# Fitting a minibinder to a HAD-IA family hydrolase

How does a small protein cover a surface where greasy side chains sit beside charged ones? It has to bury the nonpolar parts while leaving the polar groups with partners or water. That is our problem on this HAD-IA family hydrolase from Enterobacterales. The effects we discuss are computed at the interfaces of predicted structures, and none is measured.

The target: PYFFTTECVNEIKVLAMENLRHVKAIPGAIDFIKKIPSDRYAIVTSGAKKISMQSVVNAGLPVPDYMISAEDVTHGKPDPEPYLKAARMLGVNPDECLVFEDAESGIRSAQSAGMQVIVINHSCYSHVDNTLIQLPDYRNMTVTMGNKLIELNW

The starting 75-residue binder: SSFADELEALLDSIDFKSEEDRESFRNVIELLRGVPDLTAEEFAEYVIAAAKKYGLKVSKEQAIKVYREMEKENQ

The binder's second and third helices, and the loop between them, face the target. Each step mutates the parent, the best binder so far.

## Ser24→Ala + Asn27→Glu

This pair brings a large predicted loss, with no reliable placement of the binder. In the parent, Ser24 hydrogen-bonds to target Ser38 and Asp65, and Asn27 to target Tyr66. Alanine has no hydroxyl, and glutamate would put negative charge near Asp65, so either could be responsible.

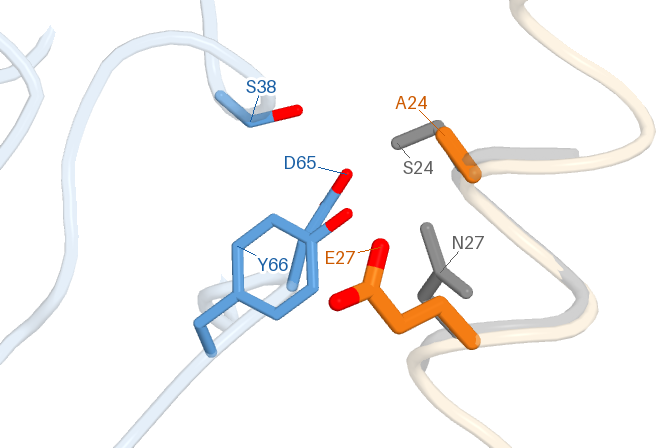
Ser24→Ala + Asn27→Glu laid onto the parent's pose near target Ser38, Asp65 and Tyr66, with old side chains gray, new ones orange and target residues blue. Only one of the repeated predictions is pictured each time, with dashes for its possible hydrogen bonds; the description keeps to bonds found in a majority of the models.

## Leu31→Val + Glu42→Gln + Ala50→Ile

These mutations are computed to be strongly unfavorable, and the pose becomes uncertain. The parent's Leu31 nestles among target Lys49, Met53, Pro64 and Met67, where valine may fall short. Glutamine also gives up the charge that pairs with target Lys50, while isoleucine adds bulk beside target Val63.

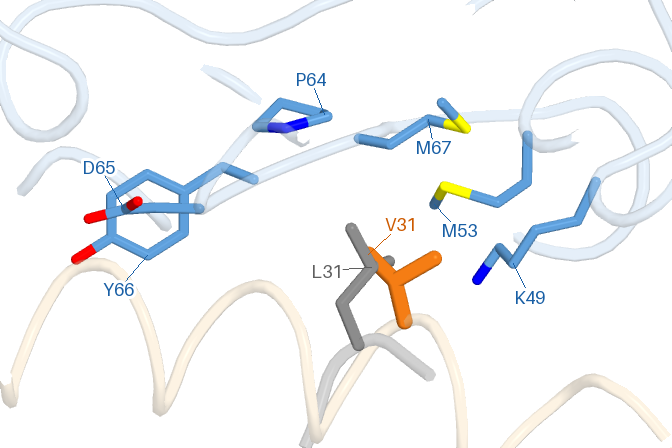
Leu31→Val overlaid on the parent's pose, near target Met53, Pro64 and Met67.

## Leu31→Phe + Glu45→Asn

The predicted loss is large, and no dependable complex emerges. Binder Glu45 only grazes target Val57, so suspicion falls on the phenyl ring, which may not fit leucine's space.

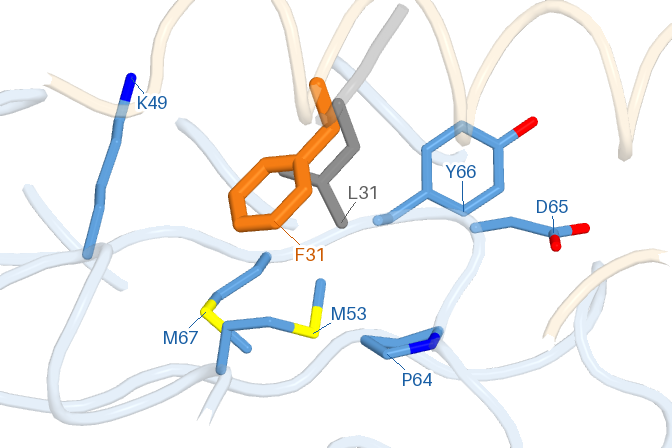
Leu31→Phe among target Lys49, Met53, Pro64 and Met67.

## Val35→Ile

This mutation is computed to be favorable and is carried forward. Valine in the binder's loop rests against target Lys49 and Lys50. Isoleucine keeps both and reaches target Met53, so its extra carbon probably buries more nonpolar surface. Binder Ala49 also settles against target Val57.

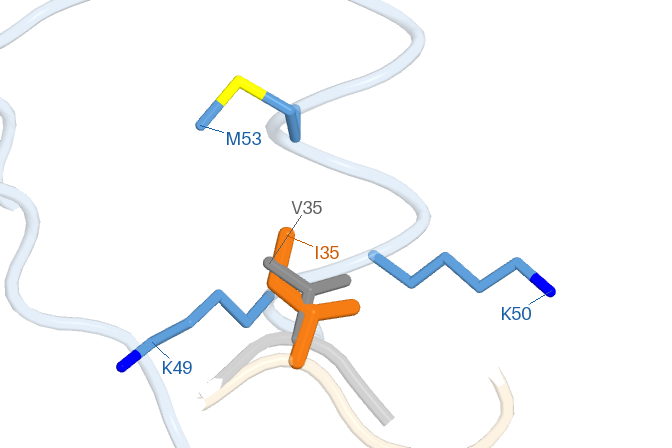
Val35→Ile beside target Lys49, Lys50 and Met53.

## Ser24→Asn + Val28→Leu + Lys53→Ile

Here we see a large predicted loss and no trustworthy pose. All three parent residues meet target Asp65: Ser24 by a hydrogen bond, Val28 by packing and Lys53 by a salt bridge. Isoleucine can replace neither that bridge nor lysine's hydrogen bond to the backbone of target Val63, though the other mutations may share the blame.

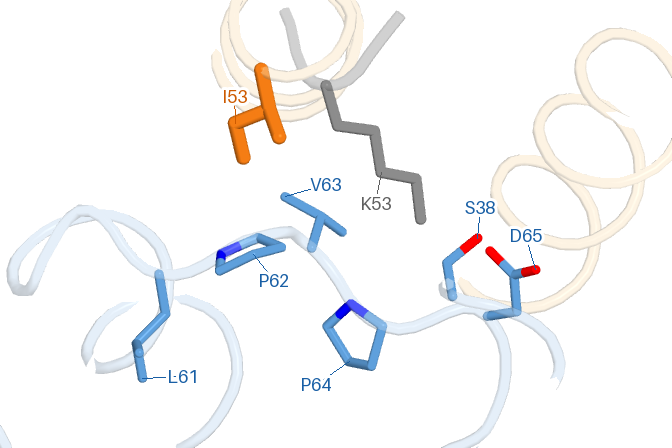
Lys53→Ile near target Ser38, Val63 and Asp65.

## Asp15→Pro + Ala49→Leu

The pair gives a predicted gain and joins the parent. Binder position 15 has no lasting target contact before or after. Leucine, like alanine, lies against target Val57 and may cover it more fully, although binder Leu32 and Tyr46 lose their packing with target Met53 and Gln54, respectively. Proline could also help by stiffening its loop.

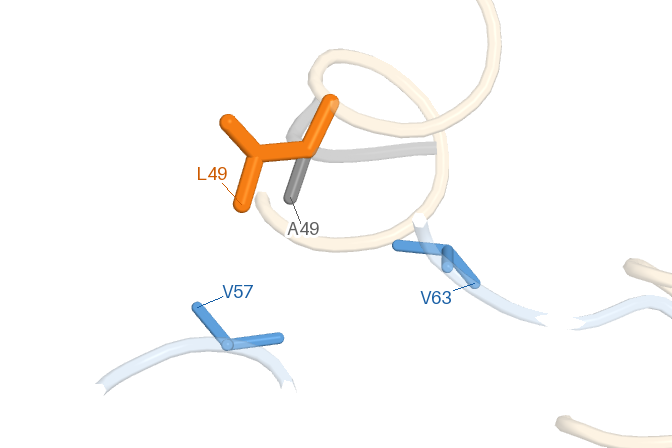
Ala49→Leu with target Val57 and Val63.

## Leu31→Tyr + Asp37→Tyr + Lys53→Arg

This set is computed to be highly unfavorable, leaving the binding mode unresolved. An aromatic ring again replaces the binder's well-enclosed Leu31. Binder Asp37 bonds to target Lys50 through backbone, which tyrosine need not disrupt. Arginine keeps lysine's charge but may not reproduce its geometry at target Asp65.

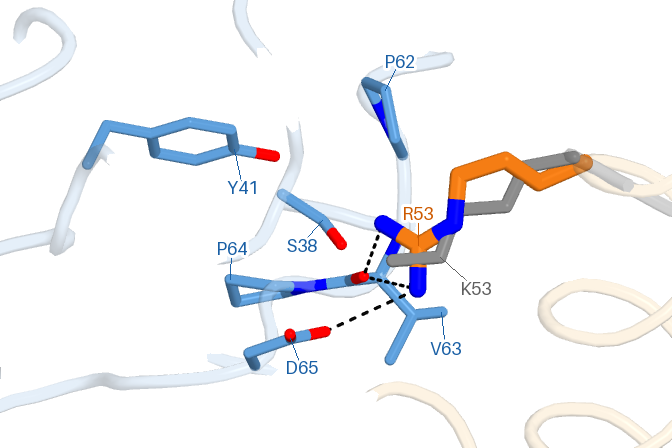
Lys53→Arg near target Ser38, Val63 and Asp65.

## Leu32→His + Glu42→Asp

A large predicted loss follows, with no convincing pose. Binder Leu32 only brushes target Met53, and histidine would bring polarity to that greasy spot. Aspartate is shorter than glutamate and may struggle to reach target Lys50.

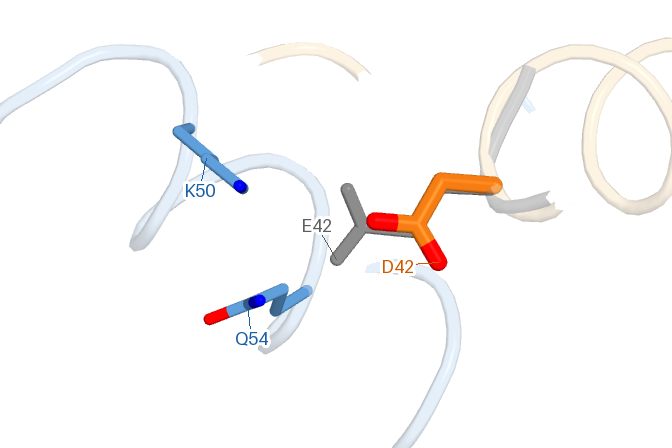
Glu42→Asp placed on the parent's pose, near target Lys50 and Gln54.

## Ala50→Leu

On its own, this mutation is computed to be strongly unfavorable. Alanine fits against target Val63, whereas the larger leucine hardly meets it. New contacts elsewhere, including binder Val28 with Val63, do not compensate. We can infer that the gap is tight and extra bulk shifts the fit.

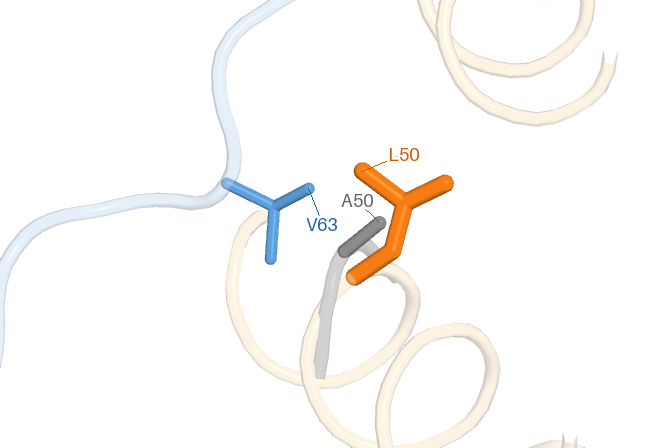
Ala50→Leu next to target Val63.

## Val28→Ser + Leu32→Ile

We get a predicted gain and keep both mutations. Where valine merely leans on target Asp65, serine hydrogen-bonds to it and to the backbone of target Pro64, a plausible advantage on a polar edge. Isoleucine trades leucine's faint touch on target Met53 for packing with Val63. Binder Leu31 also shifts from target Lys49 toward Tyr66.

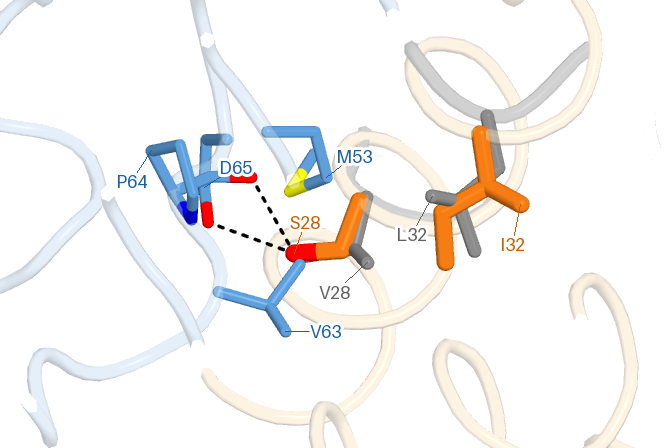
Val28→Ser + Leu32→Ile near target Met53, Val63, Pro64 and Asp65.

## Leu38→Ile + Ala50→Lys

The result is a large predicted loss, and the binder cannot be placed with confidence. The parent's Leu38 lies along target Lys50. The likelier trouble is the long, charged lysine replacing alanine beside target Val63, where leucine already fares badly.

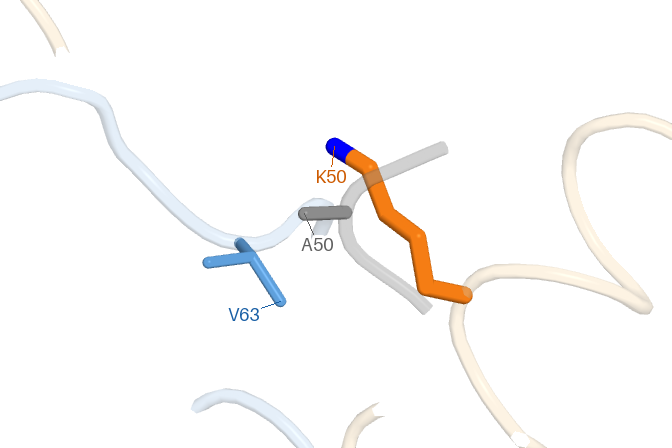
Ala50→Lys superposed on the parent's pose, beside target Val63.

## Leu38→Arg + Leu49→Asp

These charged replacements are computed to be very unfavorable, and the pose is again in doubt. Arginine would bring like charge toward target Lys50, and aspartate would set a carboxylate against target Val57. Both replace nonpolar packing, so we cannot separate their effects.

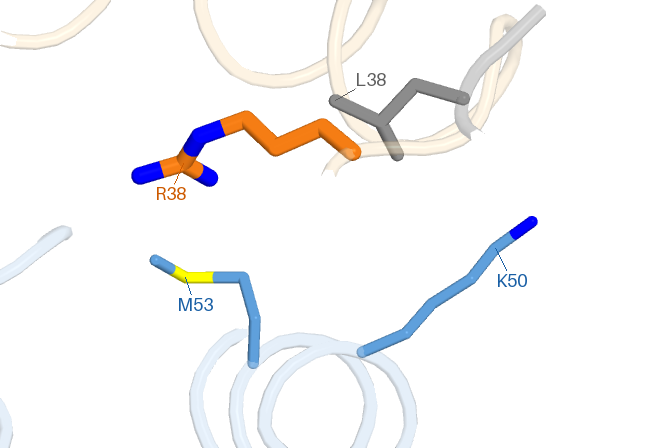
Leu38→Arg set on the parent's pose, near target Lys50 and Met53.

## Glu20→Arg + Glu45→Gln + Tyr46→Phe

The trio yields a predicted gain and passes into the parent. Glu20 has no steady partner, but arginine forms a salt bridge with target Asp39, despite the like charge of target Arg40 nearby. Gln45 still just skims target Val57, and Phe46 keeps tyrosine's packing on target Met53 and Val57. Binder Leu31 regains target Lys49, while Ile32 leaves Val63. The bridge is an appealing explanation, but it is not isolated.

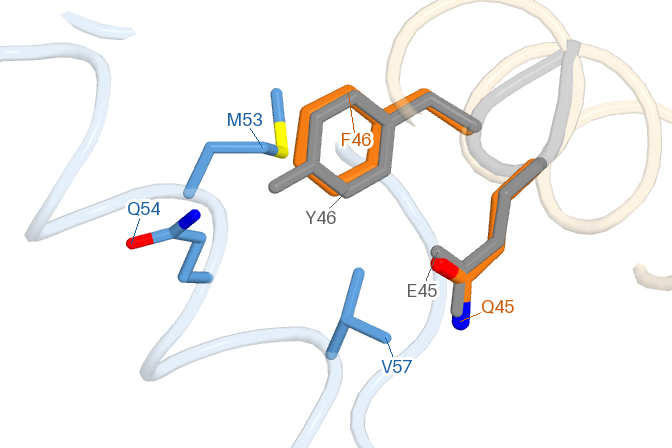
Tyr46→Phe + Glu45→Gln facing target Met53, Gln54 and Val57.

## Arg20→Gln + Ala50→Ile

This combination produces a large predicted loss. Glutamine reduces the salt bridge with target Asp39 to a hydrogen bond. Isoleucine still contacts target Val63, but binder Lys53 lets go of target Ser38, perhaps because the added bulk displaces their helix.

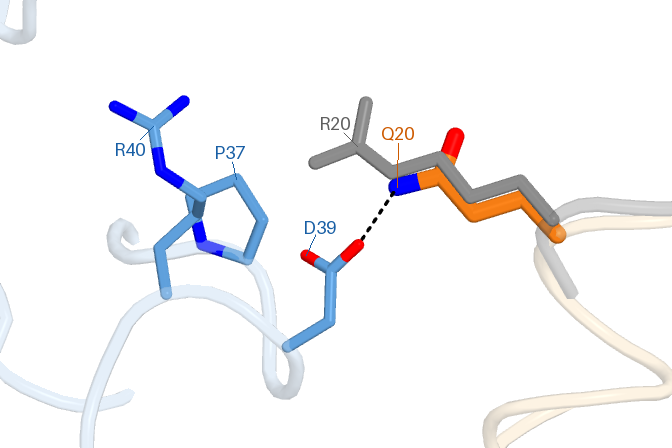
Arg20→Gln near target Pro37, Asp39 and Arg40.

## Leu38→Ile

This mutation is computed to be about neutral, and the parent keeps leucine. Isoleucine loosens the contact with target Lys50, while binder Glu42 packs against that lysine and binder Pro36 meets target Glu71. Such tolerance suggests that Ala50→Lys drove the loss when the two came together.

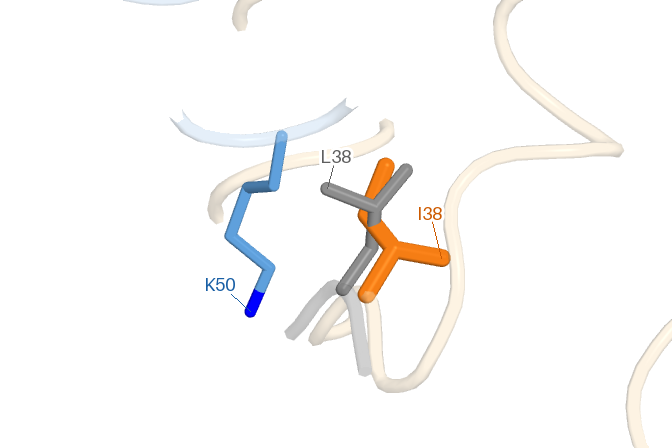
Leu38→Ile beside target Lys50.

## Leu31→Asp

The predicted loss from this single mutation is large. Aspartate hydrogen-bonds to the backbone of target Tyr66 and Met67, but abandons leucine's packing on target Lys49, Met53, Pro64 and Met67. Binder Lys53 also loses its bond to target Ser38. The new bonds apparently cannot pay for placing charge in a greasy hollow.

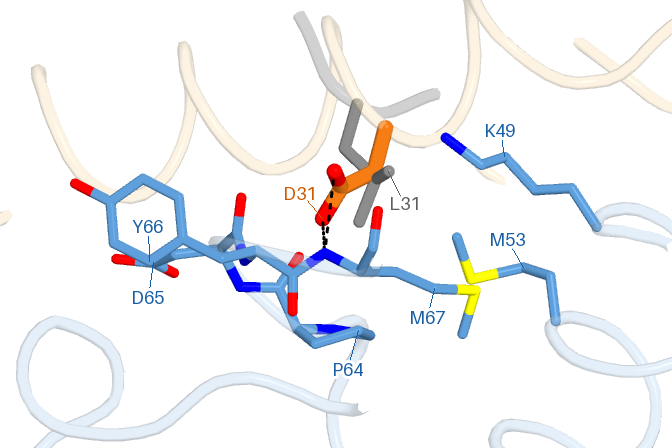
Leu31→Asp among target Met53, Pro64, Tyr66 and Met67.

## Ser28→Ile + Phe46→Leu

This pair is computed to be unfavorable, and we keep the parent. Isoleucine exchanges serine's hydrogen bonds for packing on target Val63 and Asp65. Leucine holds target Met53 but loses the ring's reach to Val57. Binder Leu49 gains contact with Val63, while Lys53 loses packing on target Ser38 and Pro62.

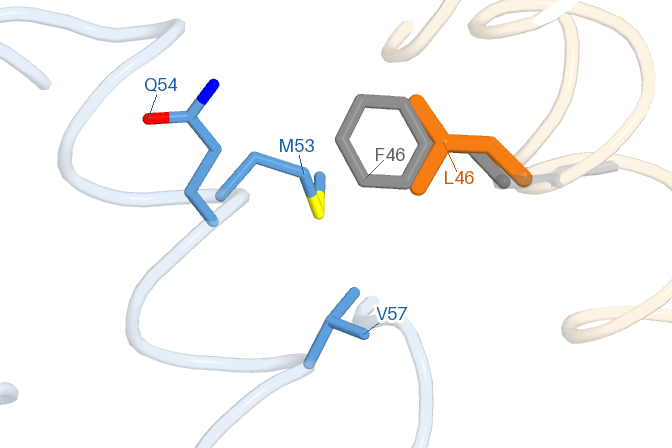
Phe46→Leu facing target Met53, Gln54 and Val57.

## What this target wants from a binder

The best design carries Asp15→Pro + Glu20→Arg + Val28→Ser + Leu32→Ile + Val35→Ile + Glu45→Gln + Tyr46→Phe + Ala49→Leu. It shows a large predicted gain over the start, with a confidently modelled interface.

Its sequence: SSFADELEALLDSIPFKSERDRESFRNSIELIRGIPDLTAEEFAQFVILAAKKYGLKVSKEQAIKVYREMEKENQ

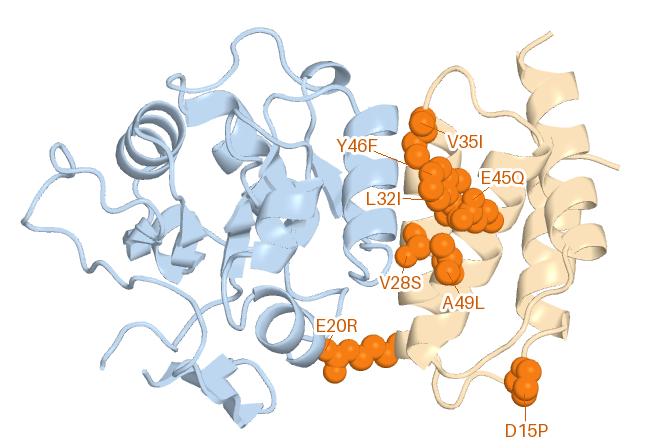
The final complex, with the target pale blue, the binder pale orange and side chains that differ from the start as orange spheres.

The predictions favor a closely fitted nonpolar center: binder Leu31, Ile35 and Phe46 around target Met53, Leu49 against target Val57, and a small Ala50 beside target Val63. Binder position 38 accepts leucine or isoleucine.

Around that center, they favor matched polar groups. Binder Ser24, Ser28 and Lys53 engage target Asp65, and Asn27 bonds to target Tyr66. Binder Glu42 pairs with target Lys50, and Arg20 with target Asp39. These polar preferences come from combined mutations, so their individual worth is less certain.

The clearest things to avoid are charge at binder position 31 and bulk at position 50. Every variant that replaces Leu31 or Ala50, or disturbs Ser24, Glu42 or Lys53, is computed to be strongly unfavorable.